The target was an aryl carrier-like protein from Klugiella xanthotipulae.

Target sequence: MIFTPDSPPPTAAEARELIVHLAERYVPGVRELPGSTDLADHGLGSIELMSLTSQLRAHGCDLTFIDLIDAPSIEAWVALLTRGAVT

Starting nanobody, numbered sequentially along the chain: QVQLVESGGGLVQPGGSLRLSCAASRSISSFLAVGWYRQAPGKERESVASHFSSGHTTYADSVKGRFTISRDNAKNTVYLQMNSLKPEDTAVYYCTTLSFSTFRHSWGQGTQVTVSS

A model of the two together, with the target as the first chain:
Amino acid sequence: MIFTPDSPPPTAAEARELIVHLAERYVPGVRELPGSTDLADHGLGSIELMSLTSQLRAHGCDLTFIDLIDAPSIEAWVALLTRGAVT
Amino acid sequence: QVQLVESGGGLVQPGGSLRLSCAASRSISSFLAVGWYRQAPGKERESVASHFSSGHTTYADSVKGRFTISRDNAKNTVYLQMNSLKPEDTAVYYCTTLSFSTFRHSWGQGTQVTVSS
Repeated sequence: MIFTPDSPPPTAAEARELIVHLAERYVPGVRELPGSTDLADHGLGSIELMSLTSQLRAHGCDLTFIDLIDAPSIEAWVALLTRGAVT
Repeated sequence: QVQLVESGGGLVQPGGSLRLSCAASRSISSFLAVGWYRQAPGKERESVASHFSSGHTTYADSVKGRFTISRDNAKNTVYLQMNSLKPEDTAVYYCTTLSFSTFRHSWGQGTQVTVSS
């Protein structure tokens, strides 16, 4: 049976929840921070970002380390996940 | 694969209430999100309410204060309480889950809600 309702892309809230779930390991309490917070100021260094990039890709997000480091904030990363196809 | 079965839709007058239920074929605690989307004729499917595994909930602005999402993990069931219904709430309501592993939605078949005099 192919009952084909549209398959919309993830919402900003859905993207945020995945990102926060993964980022909490590196920035405890990140959910409580403003979305624009520069996470480099909260202990998210290059090693942590590479690990986070790998985890996001393992969950189906098509993004790179450069994408994340260019603007290291939850808000910016949500925008990345919701602007293009996440395959 | 998870199967999702909605119930509780129907015809209701403006100002009335309905409670939608969604039974899942397996544990809903394993998903990043469970929730409800709706699609009115000629419009794109839109998120109505979501309940995330973190415990957080979100609502579309048009339904805030009128709709309440809840879940019962023991019964693998998601609910949508819809109060103060308006004609613009008329749509097919879809239960959905969002997978951690693929970041993709699974959908139920939908249940029609019609708010009309």

Nobody measured binding here; the structures and outcomes all came from a model that predicts protein structure.

The first mutant was F52D, in CDR2 of the starting design, where the phenylalanine lay against A13, E14 and E17 on a target helix. Modeling suggested that, upon this mutation, the binder lost a great deal of affinity, and the starting sequence stayed as the working design. The model could no longer place the binder reliably. Aspartate gave up a broad nonpolar face and brought a negative charge toward the target's glutamates, and either change could have been costly.

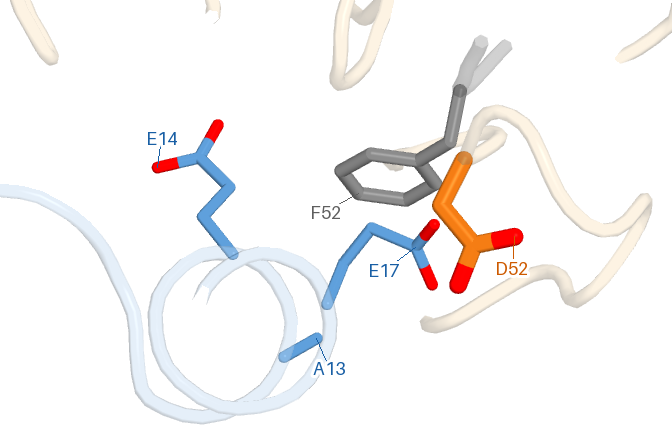
F52D beside target A13, E14 and E17, with the old side chain in gray, the new one in orange and the target's residues in blue. Each close-up shows one of several predicted models, with close polar atoms joined by dashes; the text follows the consensus of the predictions, so the two can differ.

H105P replaced a CDR3 histidine that hydrogen-bonded to the target's E14. This mutant was predicted to bind far less avidly than the working design and was dropped. No dependable arrangement of the complex emerged. Proline cannot donate that hydrogen bond, and its ring restricts the backbone, so it may also have distorted the base of the loop.

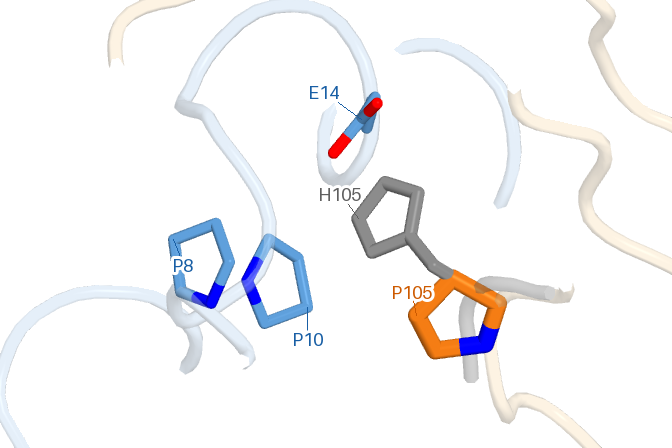
H105P laid onto the earlier design's pose, with target P8, P10 and E14.

H105K exchanged the same histidine, with its bond to target E14, for lysine. Per the model, this probably impaired recognition of the target, and the histidine stayed. The binder's placement was again uncertain. Lysine can in principle pair with glutamate, so the result suggested that the compact shape and bonding geometry of histidine mattered more than a positive charge.

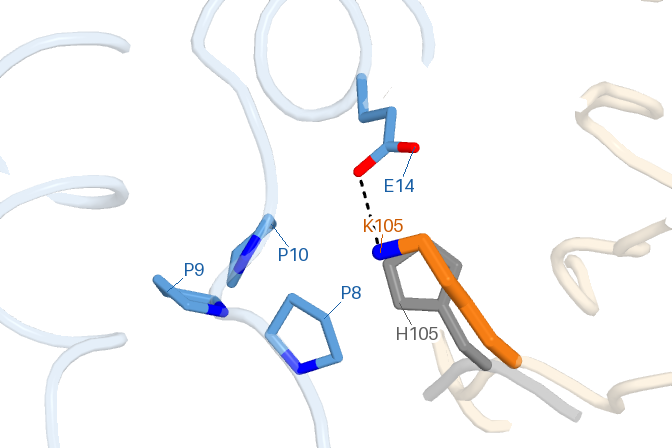
H105K with target P8, P9, P10 and E14.

H56Y altered a CDR2 histidine that rested against target R31 and hydrogen-bonded to it. In the predictions, the variant looked like neither a better nor a worse binder than the working design, and it was not adopted. The tyrosine only grazed target R16 and E17. Since losing the interaction with R31 had no evident cost, that interaction was probably dispensable.

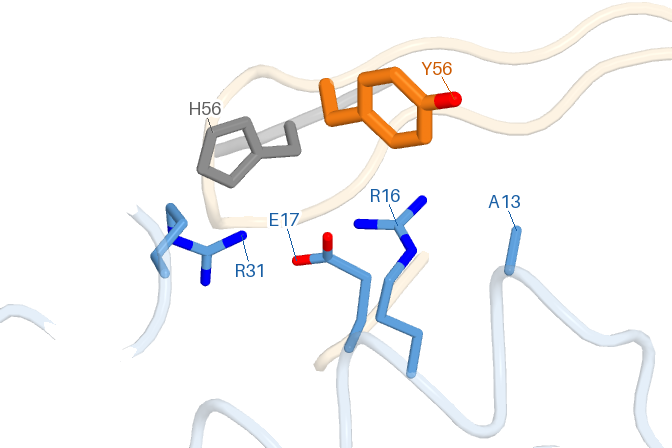
H56Y with target A13, R16, E17 and R31.

The next mutant combined H56Y, again removing the histidine that engaged target R31, with A33G, at a CDR1 alanine that had no consistent contact with the target. Carrying both, the binder formed a stronger predicted interaction, and this became the working design. Y56 now lay against target E17, while G33 still made no lasting contact. Because H56Y alone had been neutral, A33G appeared to make the difference, at least alongside the tyrosine. Removing the methyl group may have let neighboring binder residues settle differently, but the contacts did not establish a mechanism.

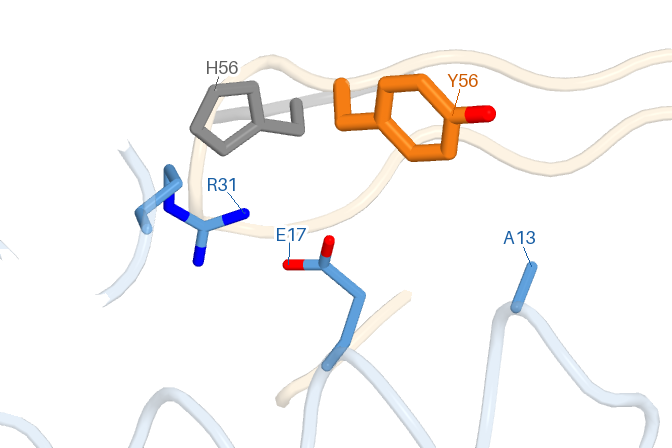
H56Y in the double mutant, with target A13, E17 and R31.

F103L shortened a CDR3 side chain that sat among target I2, P10, E14 and L18. Modeling suggested that the binder lost affinity, so the phenylalanine was retained. Leucine still reached P10 and L18 but no longer I2 or E14. This largely nonpolar patch seemed to need the reach and flat surface of the ring, which a smaller hydrophobic residue supplied only in part.

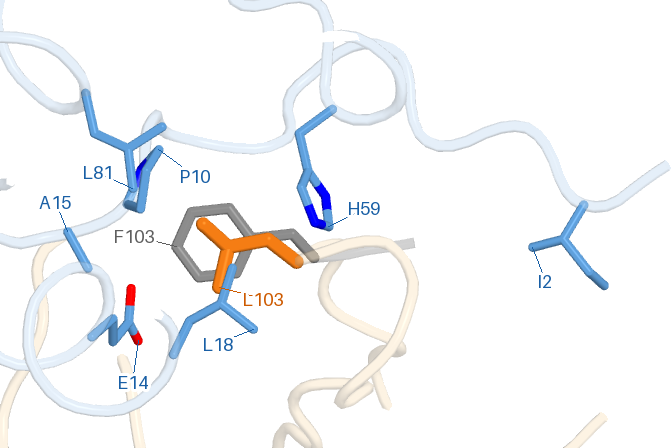
F103L with target I2, P10, E14, A15, L18, H59 and L81.

L98K put a lysine in place of the CDR3 leucine that leaned on target E14. The mutant was expected to bind much less avidly than the working design and was set aside. The model found no convincing way to dock it. Although E14 is acidic, the stem of a glutamate is nonpolar, and leucine probably covered that portion. A lysine in the same space may have been partly buried without reaching the carboxylate.

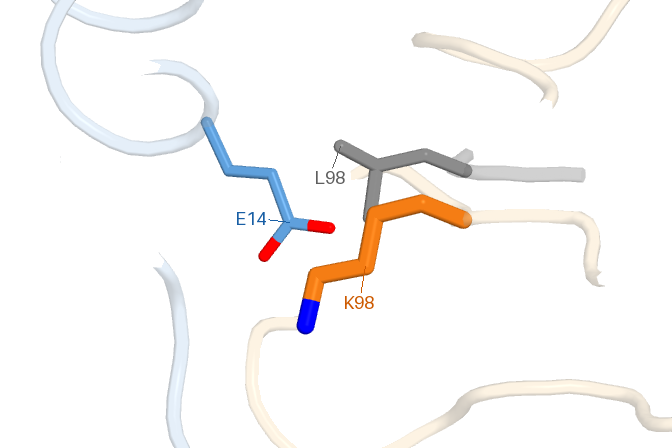
L98K beside target E14.

L98F tried an aromatic ring in place of that same leucine against target E14. Per the model, it probably weakened recognition, and L98 was kept. The new ring still touched E14, but the binder's F103 lost its own contact with that glutamate. The extra bulk may have crowded its neighbor. Taken with the lysine result, this pointed to a position suited to a nonpolar side chain of moderate size.

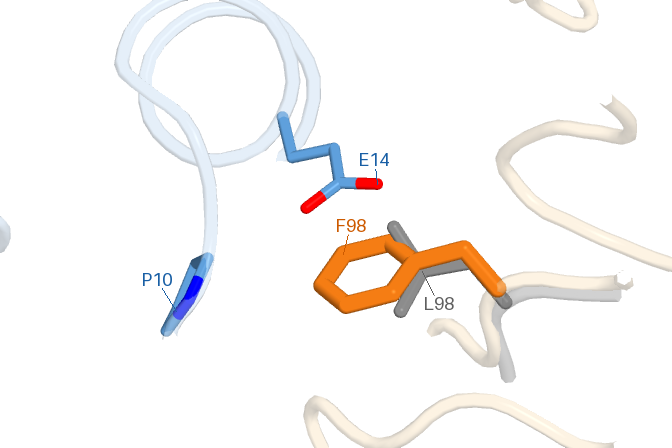
L98F with target P10 and E14.

Y56G removed the CDR2 side chain that lay against target E17. The modeled variant looked about as good a binder as the working design, which kept its tyrosine. Glycine had no persistent contact with the target, while the binder's T58 came to rest on target A13. Either that contact compensated or the tyrosine had contributed little. With histidine, tyrosine and glycine giving similar results in their respective comparisons, position 56 did not seem to be an anchor.

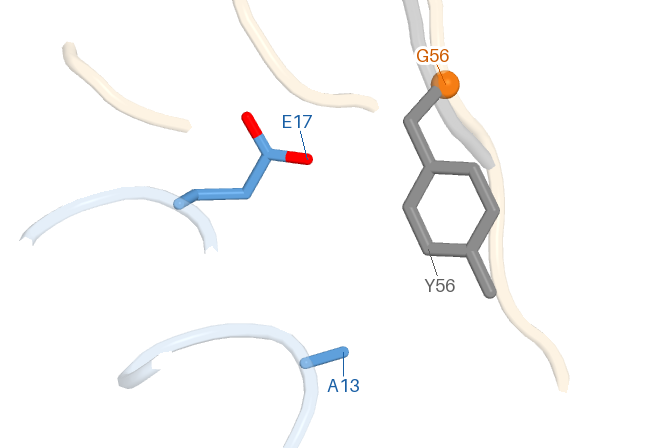
Y56G with target A13 and E17.

L32D changed a CDR1 leucine that nestled against target E17 and L18. Carrying the aspartate, the binder formed a weaker computed interaction, and the mutation was discarded. D32 made no sustained contact. The binder's F100 picked up contacts with E17 and L18 but lost its backbone hydrogen bond to target H59. A carboxylate was probably a poor match for a leucine and a glutamate, and the rearrangement in CDR3 apparently did not make up the loss.

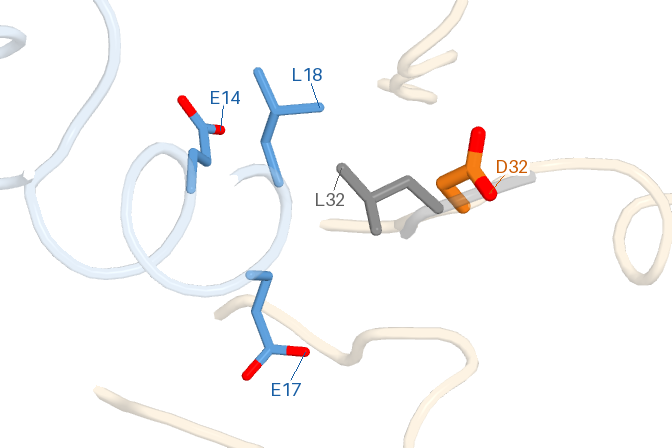
L32D with target E14, E17 and L18.

S54F and R104Y were introduced together. The CDR2 serine had hydrogen-bonded to target E17, while the CDR3 arginine had only brushed target M1 and T4. Modeling suggested a steep loss of affinity, and neither mutation was carried forward. The position of the binder became uncertain. Trading a small hydrogen-bond donor for a bulky ring was a plausible cause, but neither mutation was tested alone, so their effects could not be separated.

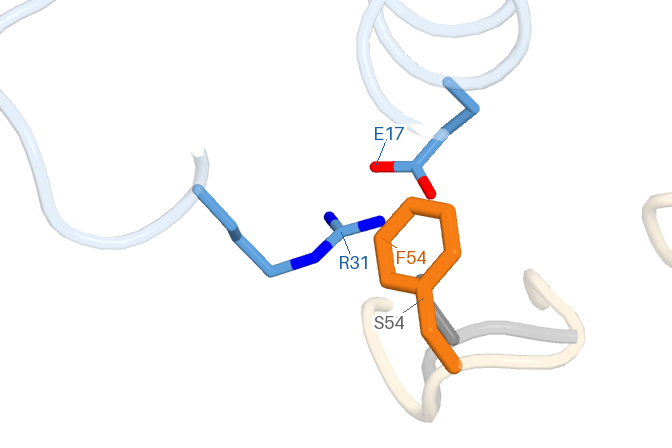
S54F laid onto the earlier design's pose, with target E17 and R31.

F100L altered a CDR3 residue whose ring lay against target H21 and whose backbone hydrogen-bonded to target H59. This mutant was predicted to bind more avidly and became the working design. Leucine preserved the contact with H21, although the bond to H59 was not seen in this prediction. The contacts therefore did not account for the gain. Possibly the smaller, branched side chain fitted more easily beside the histidine.

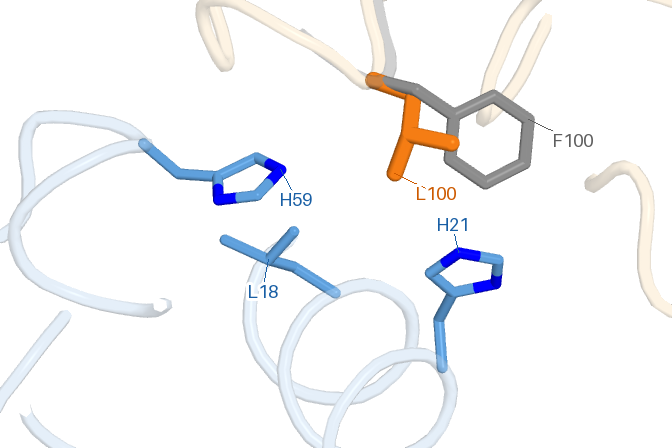
F100L with target L18, H21 and H59.

S30D placed a negative charge in CDR1, at a serine with no regular target contact. Per the model, it probably left recognition intact, and the working design was unchanged. The aspartate also stayed clear of the target, and although the binder's F103 lost a contact with target A15, this had no apparent cost. Unlike position 32, this site probably lay far enough from the interface to tolerate an acid.

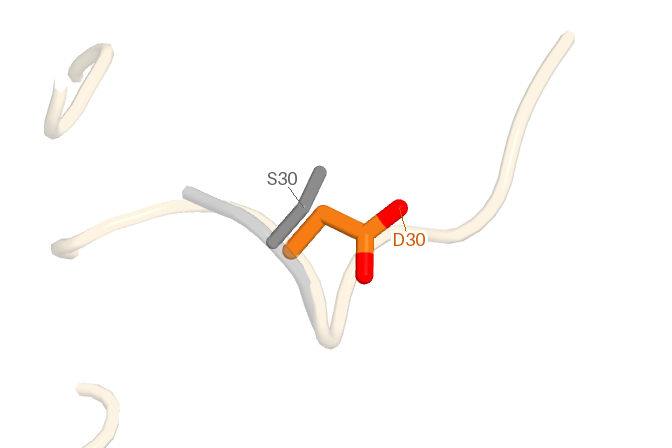
S30D, with no target residue close enough to be drawn.

F52R substituted arginine for the CDR2 ring that covered target A13, E14 and E17. The variant looked like a far worse binder in the model, and F52 was retained. No trustworthy pose was obtained, even though arginine might have complemented the glutamates. Since both a negative and a positive residue had fared badly here, the likeliest common cause was loss of the ring's nonpolar packing on the helix.

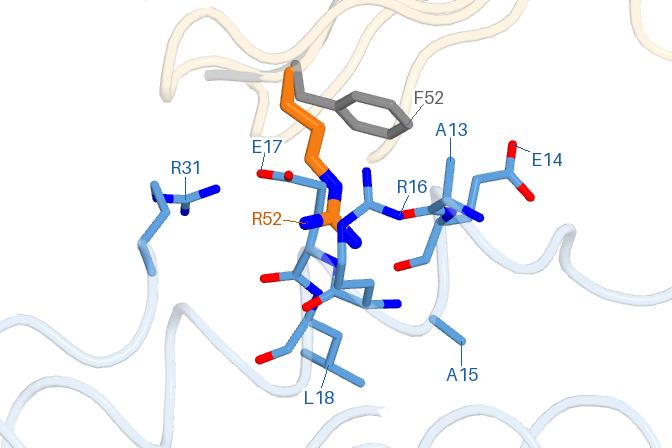
F52R laid onto the earlier design's pose, with target A13, E14, A15, R16, E17, L18 and R31.

T58D changed a CDR2 threonine that made only glancing contact with target A13. Carrying this mutation, the binder was predicted to interact more strongly, and it became the working design. The aspartate sat more firmly against A13. That closer fit may have helped, but alanine offers no charge partner, so the contacts left it unclear why an acidic residue was favored.

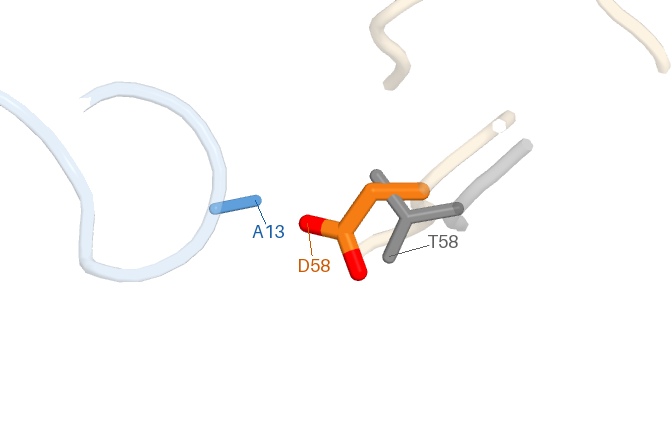
T58D beside target A13.

Y56R brought a positive charge to the position where the binder's tyrosine rested on target E17. Modeling suggested that affinity fell, so the tyrosine stayed. The arginine formed a salt bridge with E17, but it also came close to target R16 and R31. Repulsion from those arginines probably outweighed the salt bridge, which would explain why a position that tolerated even glycine did not tolerate this residue.

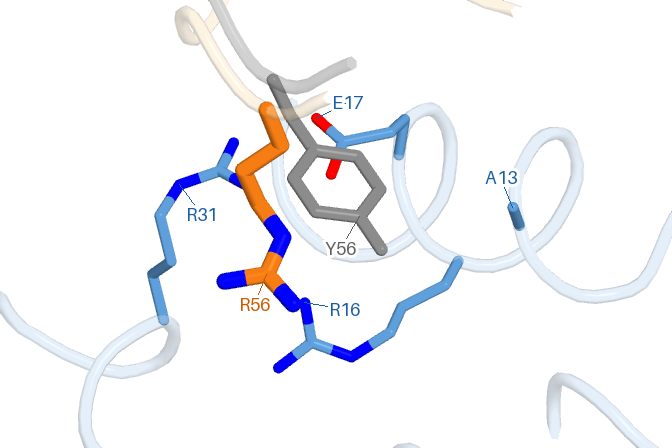
Y56R with target A13, R16, E17 and R31.

Y56R was then paired with S54L, replacing both the tyrosine that lay on target E17 and the serine that hydrogen-bonded to it. The double mutant was expected to bind far less avidly than the working design and was not kept. L54 rested against target R31, while R56 remained near target R16 and no longer bridged to E17. The predicted loss exceeded that of Y56R alone, so S54L appeared to add to the damage in this setting, probably because leucine could not replace the serine's hydrogen bond.

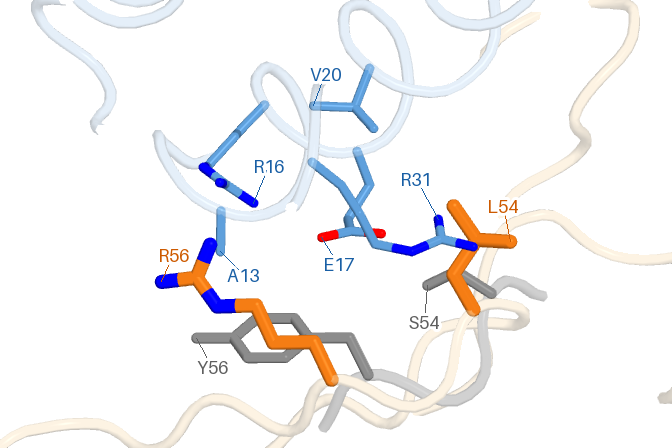
Y56R and S54L with target A13, R16, E17, V20 and R31.

The best design overall carried A33G, H56Y, T58D and F100L. It was predicted to bind far better than the starting nanobody, with a confidently modeled interface.

Final sequence: QVQLVESGGGLVQPGGSLRLSCAASRSISSFLGVGWYRQAPGKERESVASHFSSGYTDYADSVKGRFTISRDNAKNTVYLQMNSLKPEDTAVYYCTTLSLSTFRHSWGQGTQVTVSS

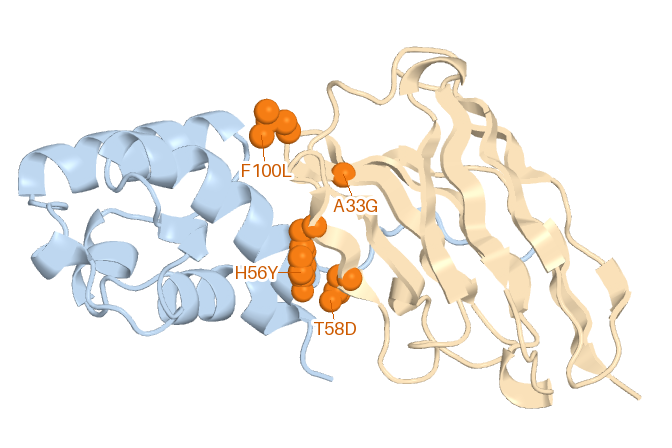
The whole final complex, with the target in pale blue, the binder in pale orange and the side chains that differ from the start as orange spheres.

The predictions favored a binder that covered the target helix bearing A13, E14, E17 and L18 with nonpolar side chains and met its glutamates with compact hydrogen-bond donors. On the binder, that meant aromatic rings at F52, over A13, E14 and E17, and at F103, against P10, E14, A15 and L18. Leucines suited position 32 against E17 and L18, position 98 against E14, and position 100 against H21 and H59. The binder's H105 and framework Y37 bonded to E14, and its S54 to E17. In the final model, the backbone at binder positions 100 and 103 also bonded to target H59, while framework Y37 and W107, neither of which was mutated, rested on target P8, with W107 bonding to target S7.

Around that core, the predictions favored aspartate at binder position 58 and glycine at 33, the latter tested only alongside Y56, and they allowed some latitude at 30 and 56. They argued against charges at 32, 52 and 98, a ring at 98, a smaller residue at 103, proline or lysine at 105 and, less certainly, bulky nonpolar residues at 54. Despite the target's glutamates, none of the positive charges placed near them improved predicted binding, and arginine at 56 seemed to be penalized by the target's own R16 and R31.